Biochemist: Which surface does this nanobody cover on Cas5, the type I-B CRISPR-associated protein from Clostridia? Here are the sequences.

Target: MYNIDRLILFDIKGPMAHFRKYYTNSSSLSYAFPPRTAIMGIIAGMLGYERDSYYDLLSSKNCHIGISIINSIRSIYKTVNYISVISKNDVNGINGHTQIPLEIIVPNDLKINNLCYRIYFWHQNKEVMDDIEKRLAEKDFVYPIYLGLTEFIANVSNYHVFNKGEIREKTSKDYVKISSVCNLDNVEEFGLSFKTENTNLQYVKEIMPLDFTKERESMISAYFLYEKNQGFQNIKLKSPYIELEYKGNIENITFMEA

Starting nanobody: QVQLAETGGGLVQPGGARTLSCAASESVSSLEEMGWYRQAPGKPRELVAEIRRNGDITYGDSLKGRFTISRDNAANTVNLQMNNLAPEDTALYYCNAIDESRGKLTKYWGQGTQVTVSS

Structural biologist: A patch of strands and loops rich in charged residues. Numbering each chain sequentially, the binder's E33 and E50 form salt bridges with target K170, and E50 also reaches R168. CDR2 meets the loop around target D174, while CDR3 lies against K177, N249 and I250. All structures and outcomes here are computed, and none has been tested experimentally.

Biochemist: What do the binder edits N54->S and E100->F do?

Structural biologist: They come out behind in the prediction. In the starting design, CDR2's N54 hydrogen-bonds to target D174, and CDR3's E100 forms a salt bridge with target K177. The variant has no reliable pose, so I can't blame either edit individually.

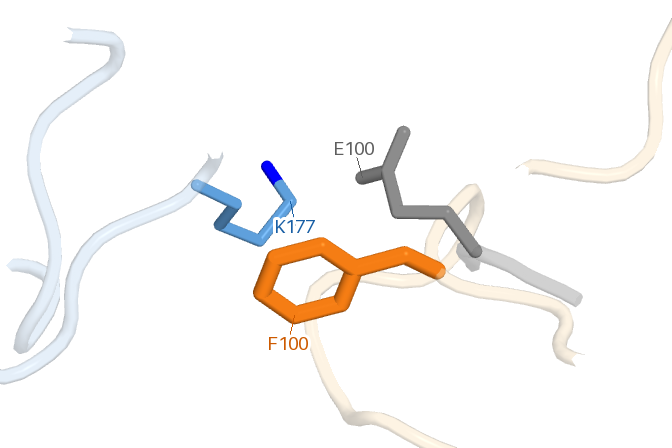
E100->F near target K177, overlaid on the earlier pose, with the old side chain gray, the new one orange and the target blue. Only one of the repeated predictions is pictured each time, with dashes for its possible hydrogen bonds; the text counts only contacts that most of the models share.

Biochemist: How about R52->Q with K104->P?

Structural biologist: That pair is predicted to weaken binding greatly. R52 in CDR2 only grazes target S172 and Y241, while K104 in CDR3 rests on target N249. Two positive charges go and proline may constrain the loop, but without a dependable model the cause stays open.

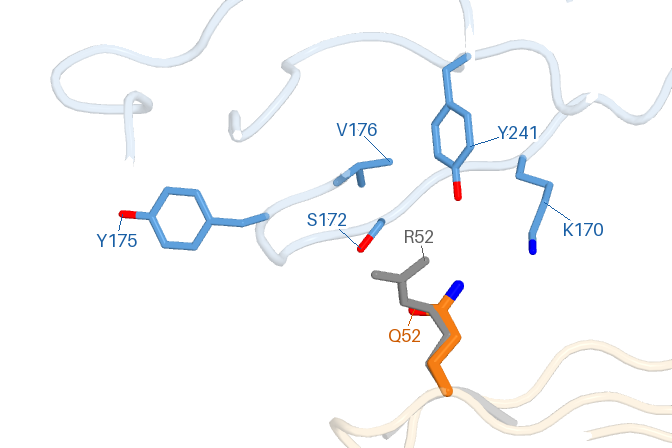
R52->Q beside target K170, S172 and Y241.

Biochemist: And D56->P with L105->W?

Structural biologist: This variant falls behind in the prediction. D56 in CDR2 hardly contacts target K173, but L105 in CDR3 sits against target K177 and I250, sharing a backbone hydrogen bond with the latter. Tryptophan might crowd that spot, or proline distort CDR2; the new pose is too uncertain to tell.

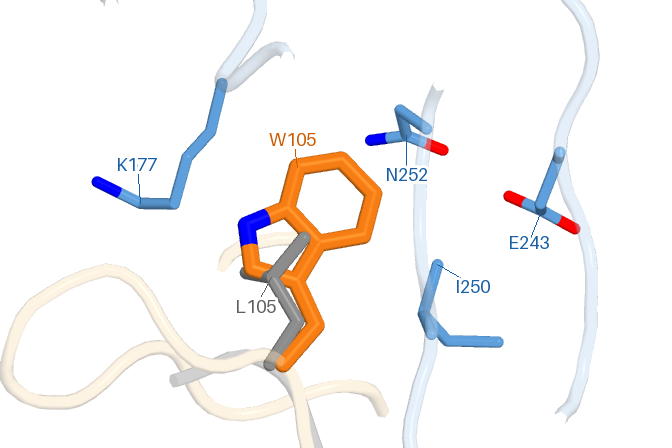
L105->W near target K177 and I250, overlaid on the earlier pose.

Biochemist: What happens with D56->S and T106->S?

Structural biologist: Predicted binding weakens. T106 in CDR3 hydrogen-bonds to target N249, and serine keeps a hydroxyl, while D56 had little contact to lose. The old contacts don't explain this, and the new ones are unresolved.

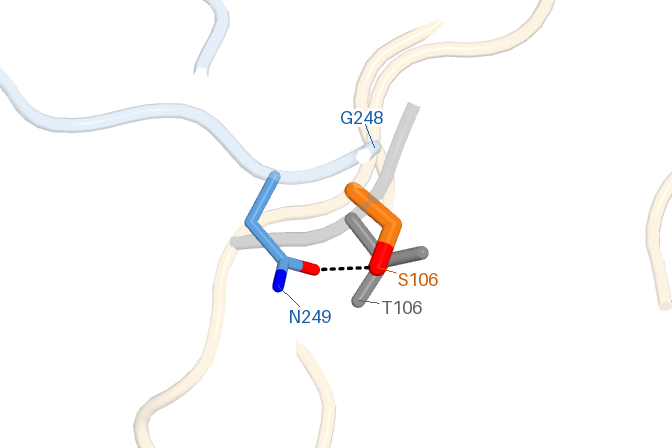
T106->S beside target G248 and N249.

Biochemist: What about T106->Y and K107->N?

Structural biologist: They come out behind the starting design in the prediction. Tyrosine's bulk may disturb the bond to target N249, and asparagine has less chain than K107 to lay against target I250. Both are guesses, since the variant cannot be placed with confidence.

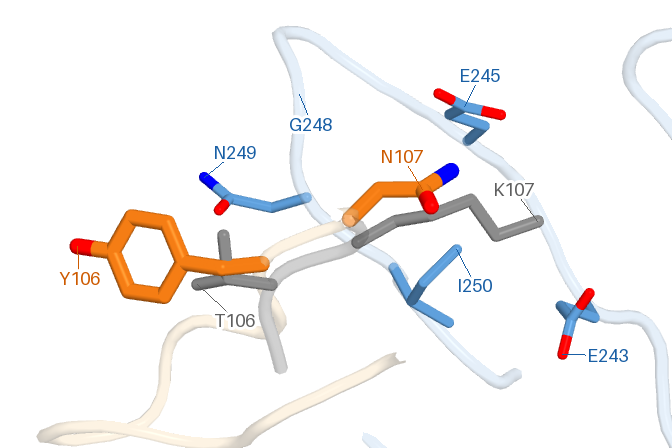
T106->Y and K107->N near target E243, N249 and I250, overlaid on the earlier pose.

Biochemist: And T58->G with K104->R?

Structural biologist: These are predicted to weaken binding, so the working design is still the original. T58 in CDR2 just brushes target R168, and arginine preserves the charge of K104 beside target N249. Glycine could loosen CDR2, but there is no trustworthy pose to check.

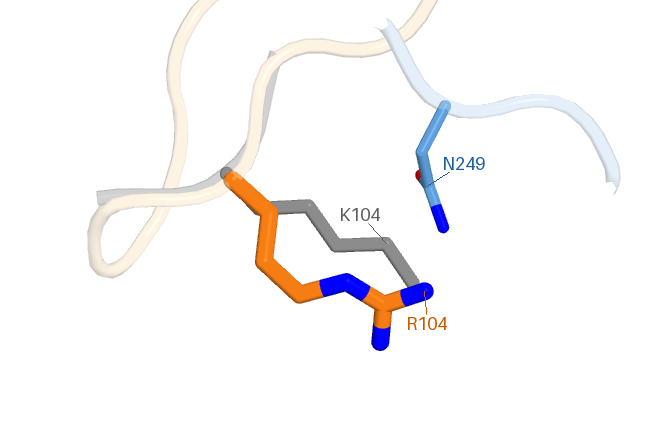
K104->R beside target N249.

Biochemist: How do E50->W and R52->M fare?

Structural biologist: They land far behind in the prediction. Tryptophan cannot make the salt bridges from CDR2's E50 to target R168 and K170, and methionine removes another charge next to polar S172 and Y241. The chemistry seems ill matched, though the binder's placement is uncertain.

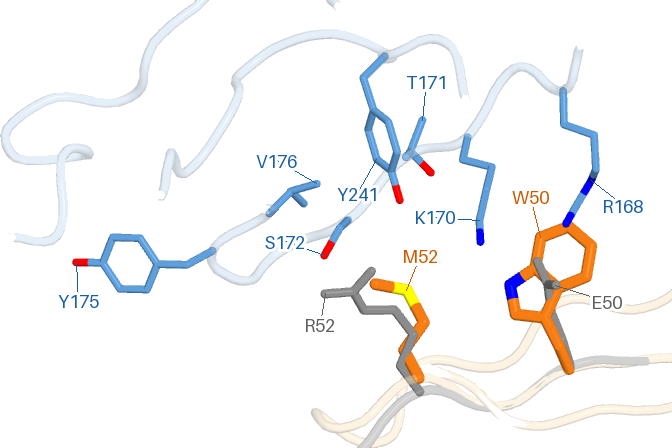
E50->W and R52->M near target R168, K170 and Y241, overlaid on the earlier pose.

Biochemist: What about N54->S with K107->R?

Structural biologist: This variant comes out ahead in the prediction and becomes the working design. S54 retains the hydrogen bond to target D174 and now nestles against it. R107 still lies on target I250 and adds a salt bridge to E243, despite the like charge of R168 nearby. The binder's D56 also gains a hydrogen bond to target S172. N54->S was in a losing pair earlier, which suggests arginine matters, but neither edit appears alone.

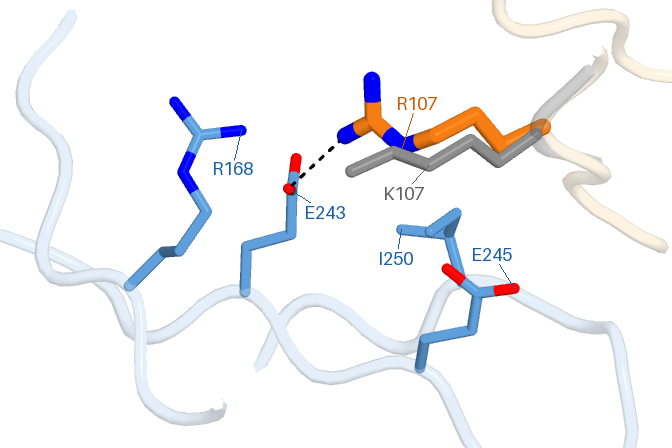
K107->R among target R168, E243, E245 and I250.

Biochemist: From there, what do D56->G and R107->K do?

Structural biologist: They are predicted to weaken binding sharply, leaving no credible pose. Glycine has no side chain to replace D56, which now hydrogen-bonds to target S172 and the K173 backbone. Lysine may also pair with target E243 less well than arginine's broad guanidinium group does.

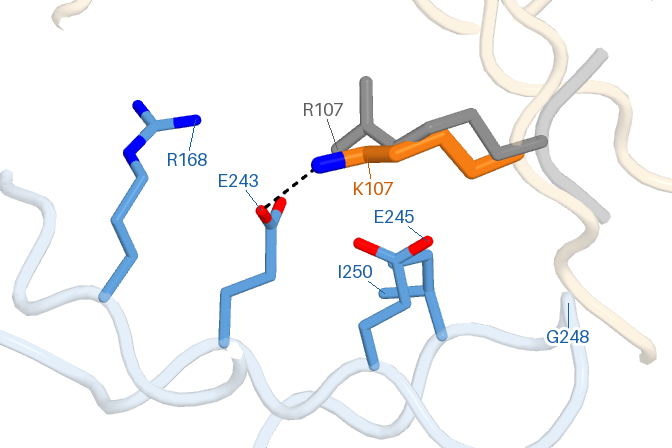
R107->K near target R168, E243 and I250.

Biochemist: And D56->E with E100->R?

Structural biologist: That combination is predicted to strengthen binding, and both edits carry forward. The longer E56 keeps both hydrogen bonds and adds packing against target S172. E100 in the working design was touching target K177 and F232 without its original salt bridge; R100 stays against K177 and hydrogen-bonds to target N234. Elsewhere, binder R52 settles onto S172, and the backbone of binder G103 bonds to K177. The gain could come from either loop.

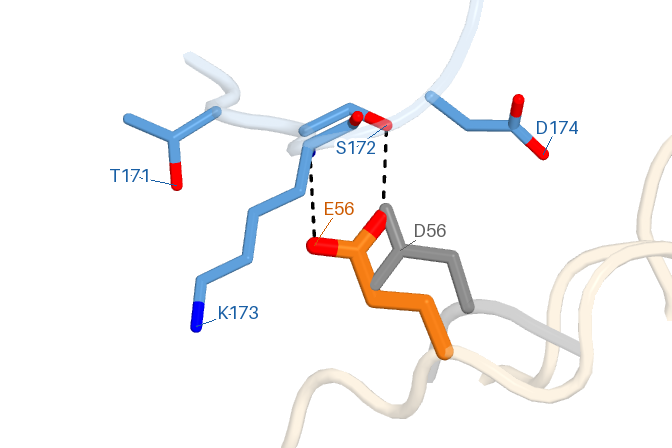
D56->E beside target S172, K173 and D174.

Biochemist: What about D99->H and R100->F?

Structural biologist: They come out far ahead in the prediction, giving a new working design. F100 gives up the bond to target N234 but packs against K177, E197 and F232, where its ring plausibly suits the aromatic neighbour and the hydrocarbon stretches of the charged side chains. Binder E32 in CDR1 gains a salt bridge to K177, although the G103 bond goes, E32 nears target E197, and binder R53 nears K177, both like-charge pairings. Position 99 has no steady target contact before or after, so any effect is probably indirect. F100 also appeared in the first losing pair, so its value seems to depend on its surroundings.

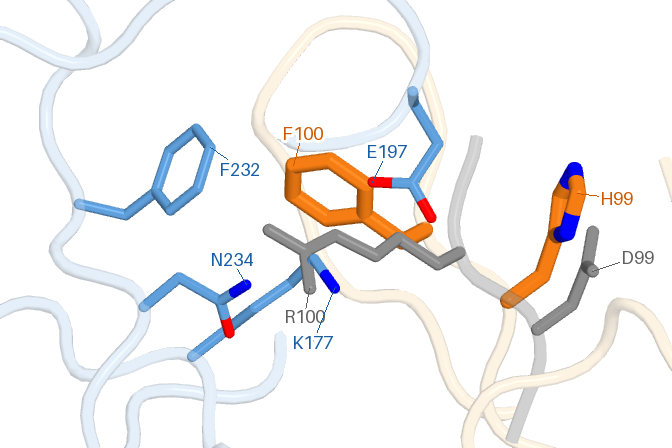
D99->H and R100->F near target K177, E197, F232 and N234.

Biochemist: How about E50->L with R52->Y?

Structural biologist: Predicted binding weakens substantially. E50's salt bridge with target K170 gives way to a faint touch from leucine. R52 had packed against target S172 and hydrogen-bonded to Y241, whereas tyrosine merely skims K170, T171, D174 and Y241. New packing of binder E56 on target K173 apparently cannot compensate.

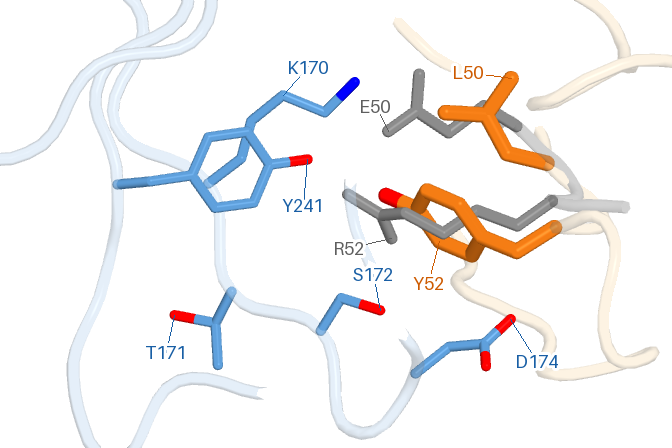
E50->L and R52->Y near target K170, S172 and Y241.

Biochemist: And K104->S with R107->A?

Structural biologist: This variant trails far behind in the prediction, with no clear pose. K104 by now scarcely meets target N249, so I suspect position 107 more: alanine cannot bridge to target E243 and offers little to I250.

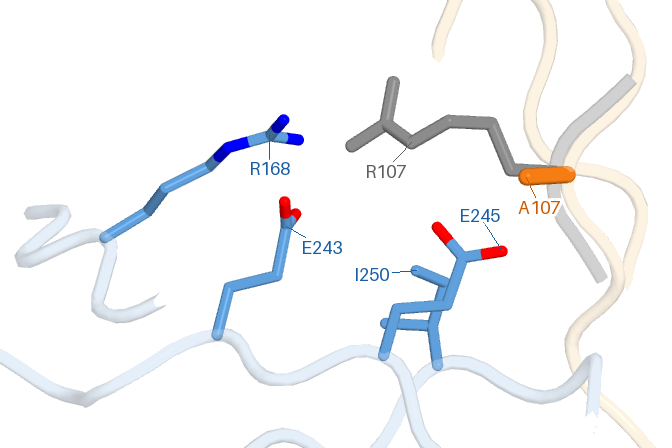
R107->A near target E243 and I250, overlaid on the earlier pose.

Biochemist: What do R52->E and E56->T do?

Structural biologist: They are predicted to weaken binding considerably. E52 hydrogen-bonds to target S172, but loses the Y241 bond and puts negative charge near D174. The shorter T56 holds none of glutamate's contacts with target S172 and K173. Binder R53 also loses a salt bridge to target E197, while binder I98 gains packing on I250.

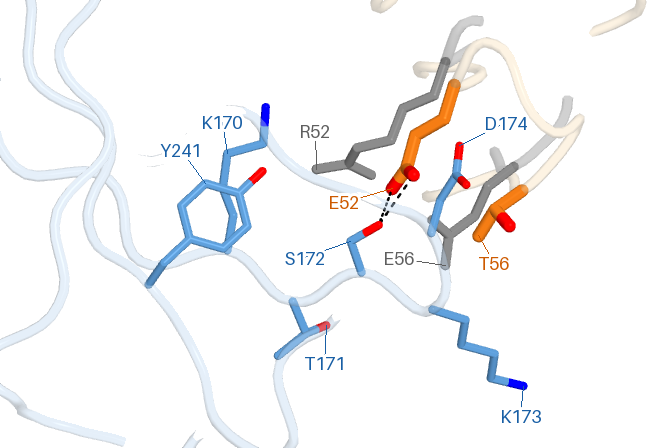
R52->E and E56->T near target S172, K173, D174 and Y241.

Biochemist: Which design is best overall, and what does this target want?

Structural biologist: The one carrying N54->S, D56->E, D99->H, E100->F and K107->R. It comes out far ahead of the start in the prediction, with a confidently modelled interface.

Final nanobody: QVQLAETGGGLVQPGGARTLSCAASESVSSLEEMGWYRQAPGKPRELVAEIRRSGEITYGDSLKGRFTISRDNAANTVNLQMNNLAPEDTALYYCNAIHFSRGKLTRYWGQGTQVTVSS

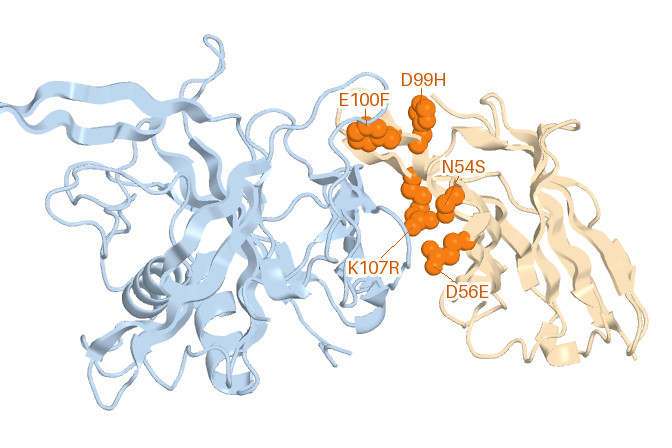
The final complex, with the target pale blue, the binder pale orange and the side chains that differ from the start as orange spheres.

The predictions favor binder acids at 32, 33 and 50 facing target K177 and K170, and arginines at 53 and 107 facing target E197 and E243. Against the target's S172 to D174 loop, they favor R52, a small hydrogen-bonding residue at 54 and glutamate at 56. Nonpolar packing comes from binder F100 by target F232 and L105 against I250, while framework Y37 hydrogen-bonds to target R168.

They disfavor hydrophobic residues at binder position 50, shorter side chains at 107, and replacing R52, which fell far behind every time. Since all edits came in pairs, these preferences are inferences about combinations, with no single residue's contribution isolated.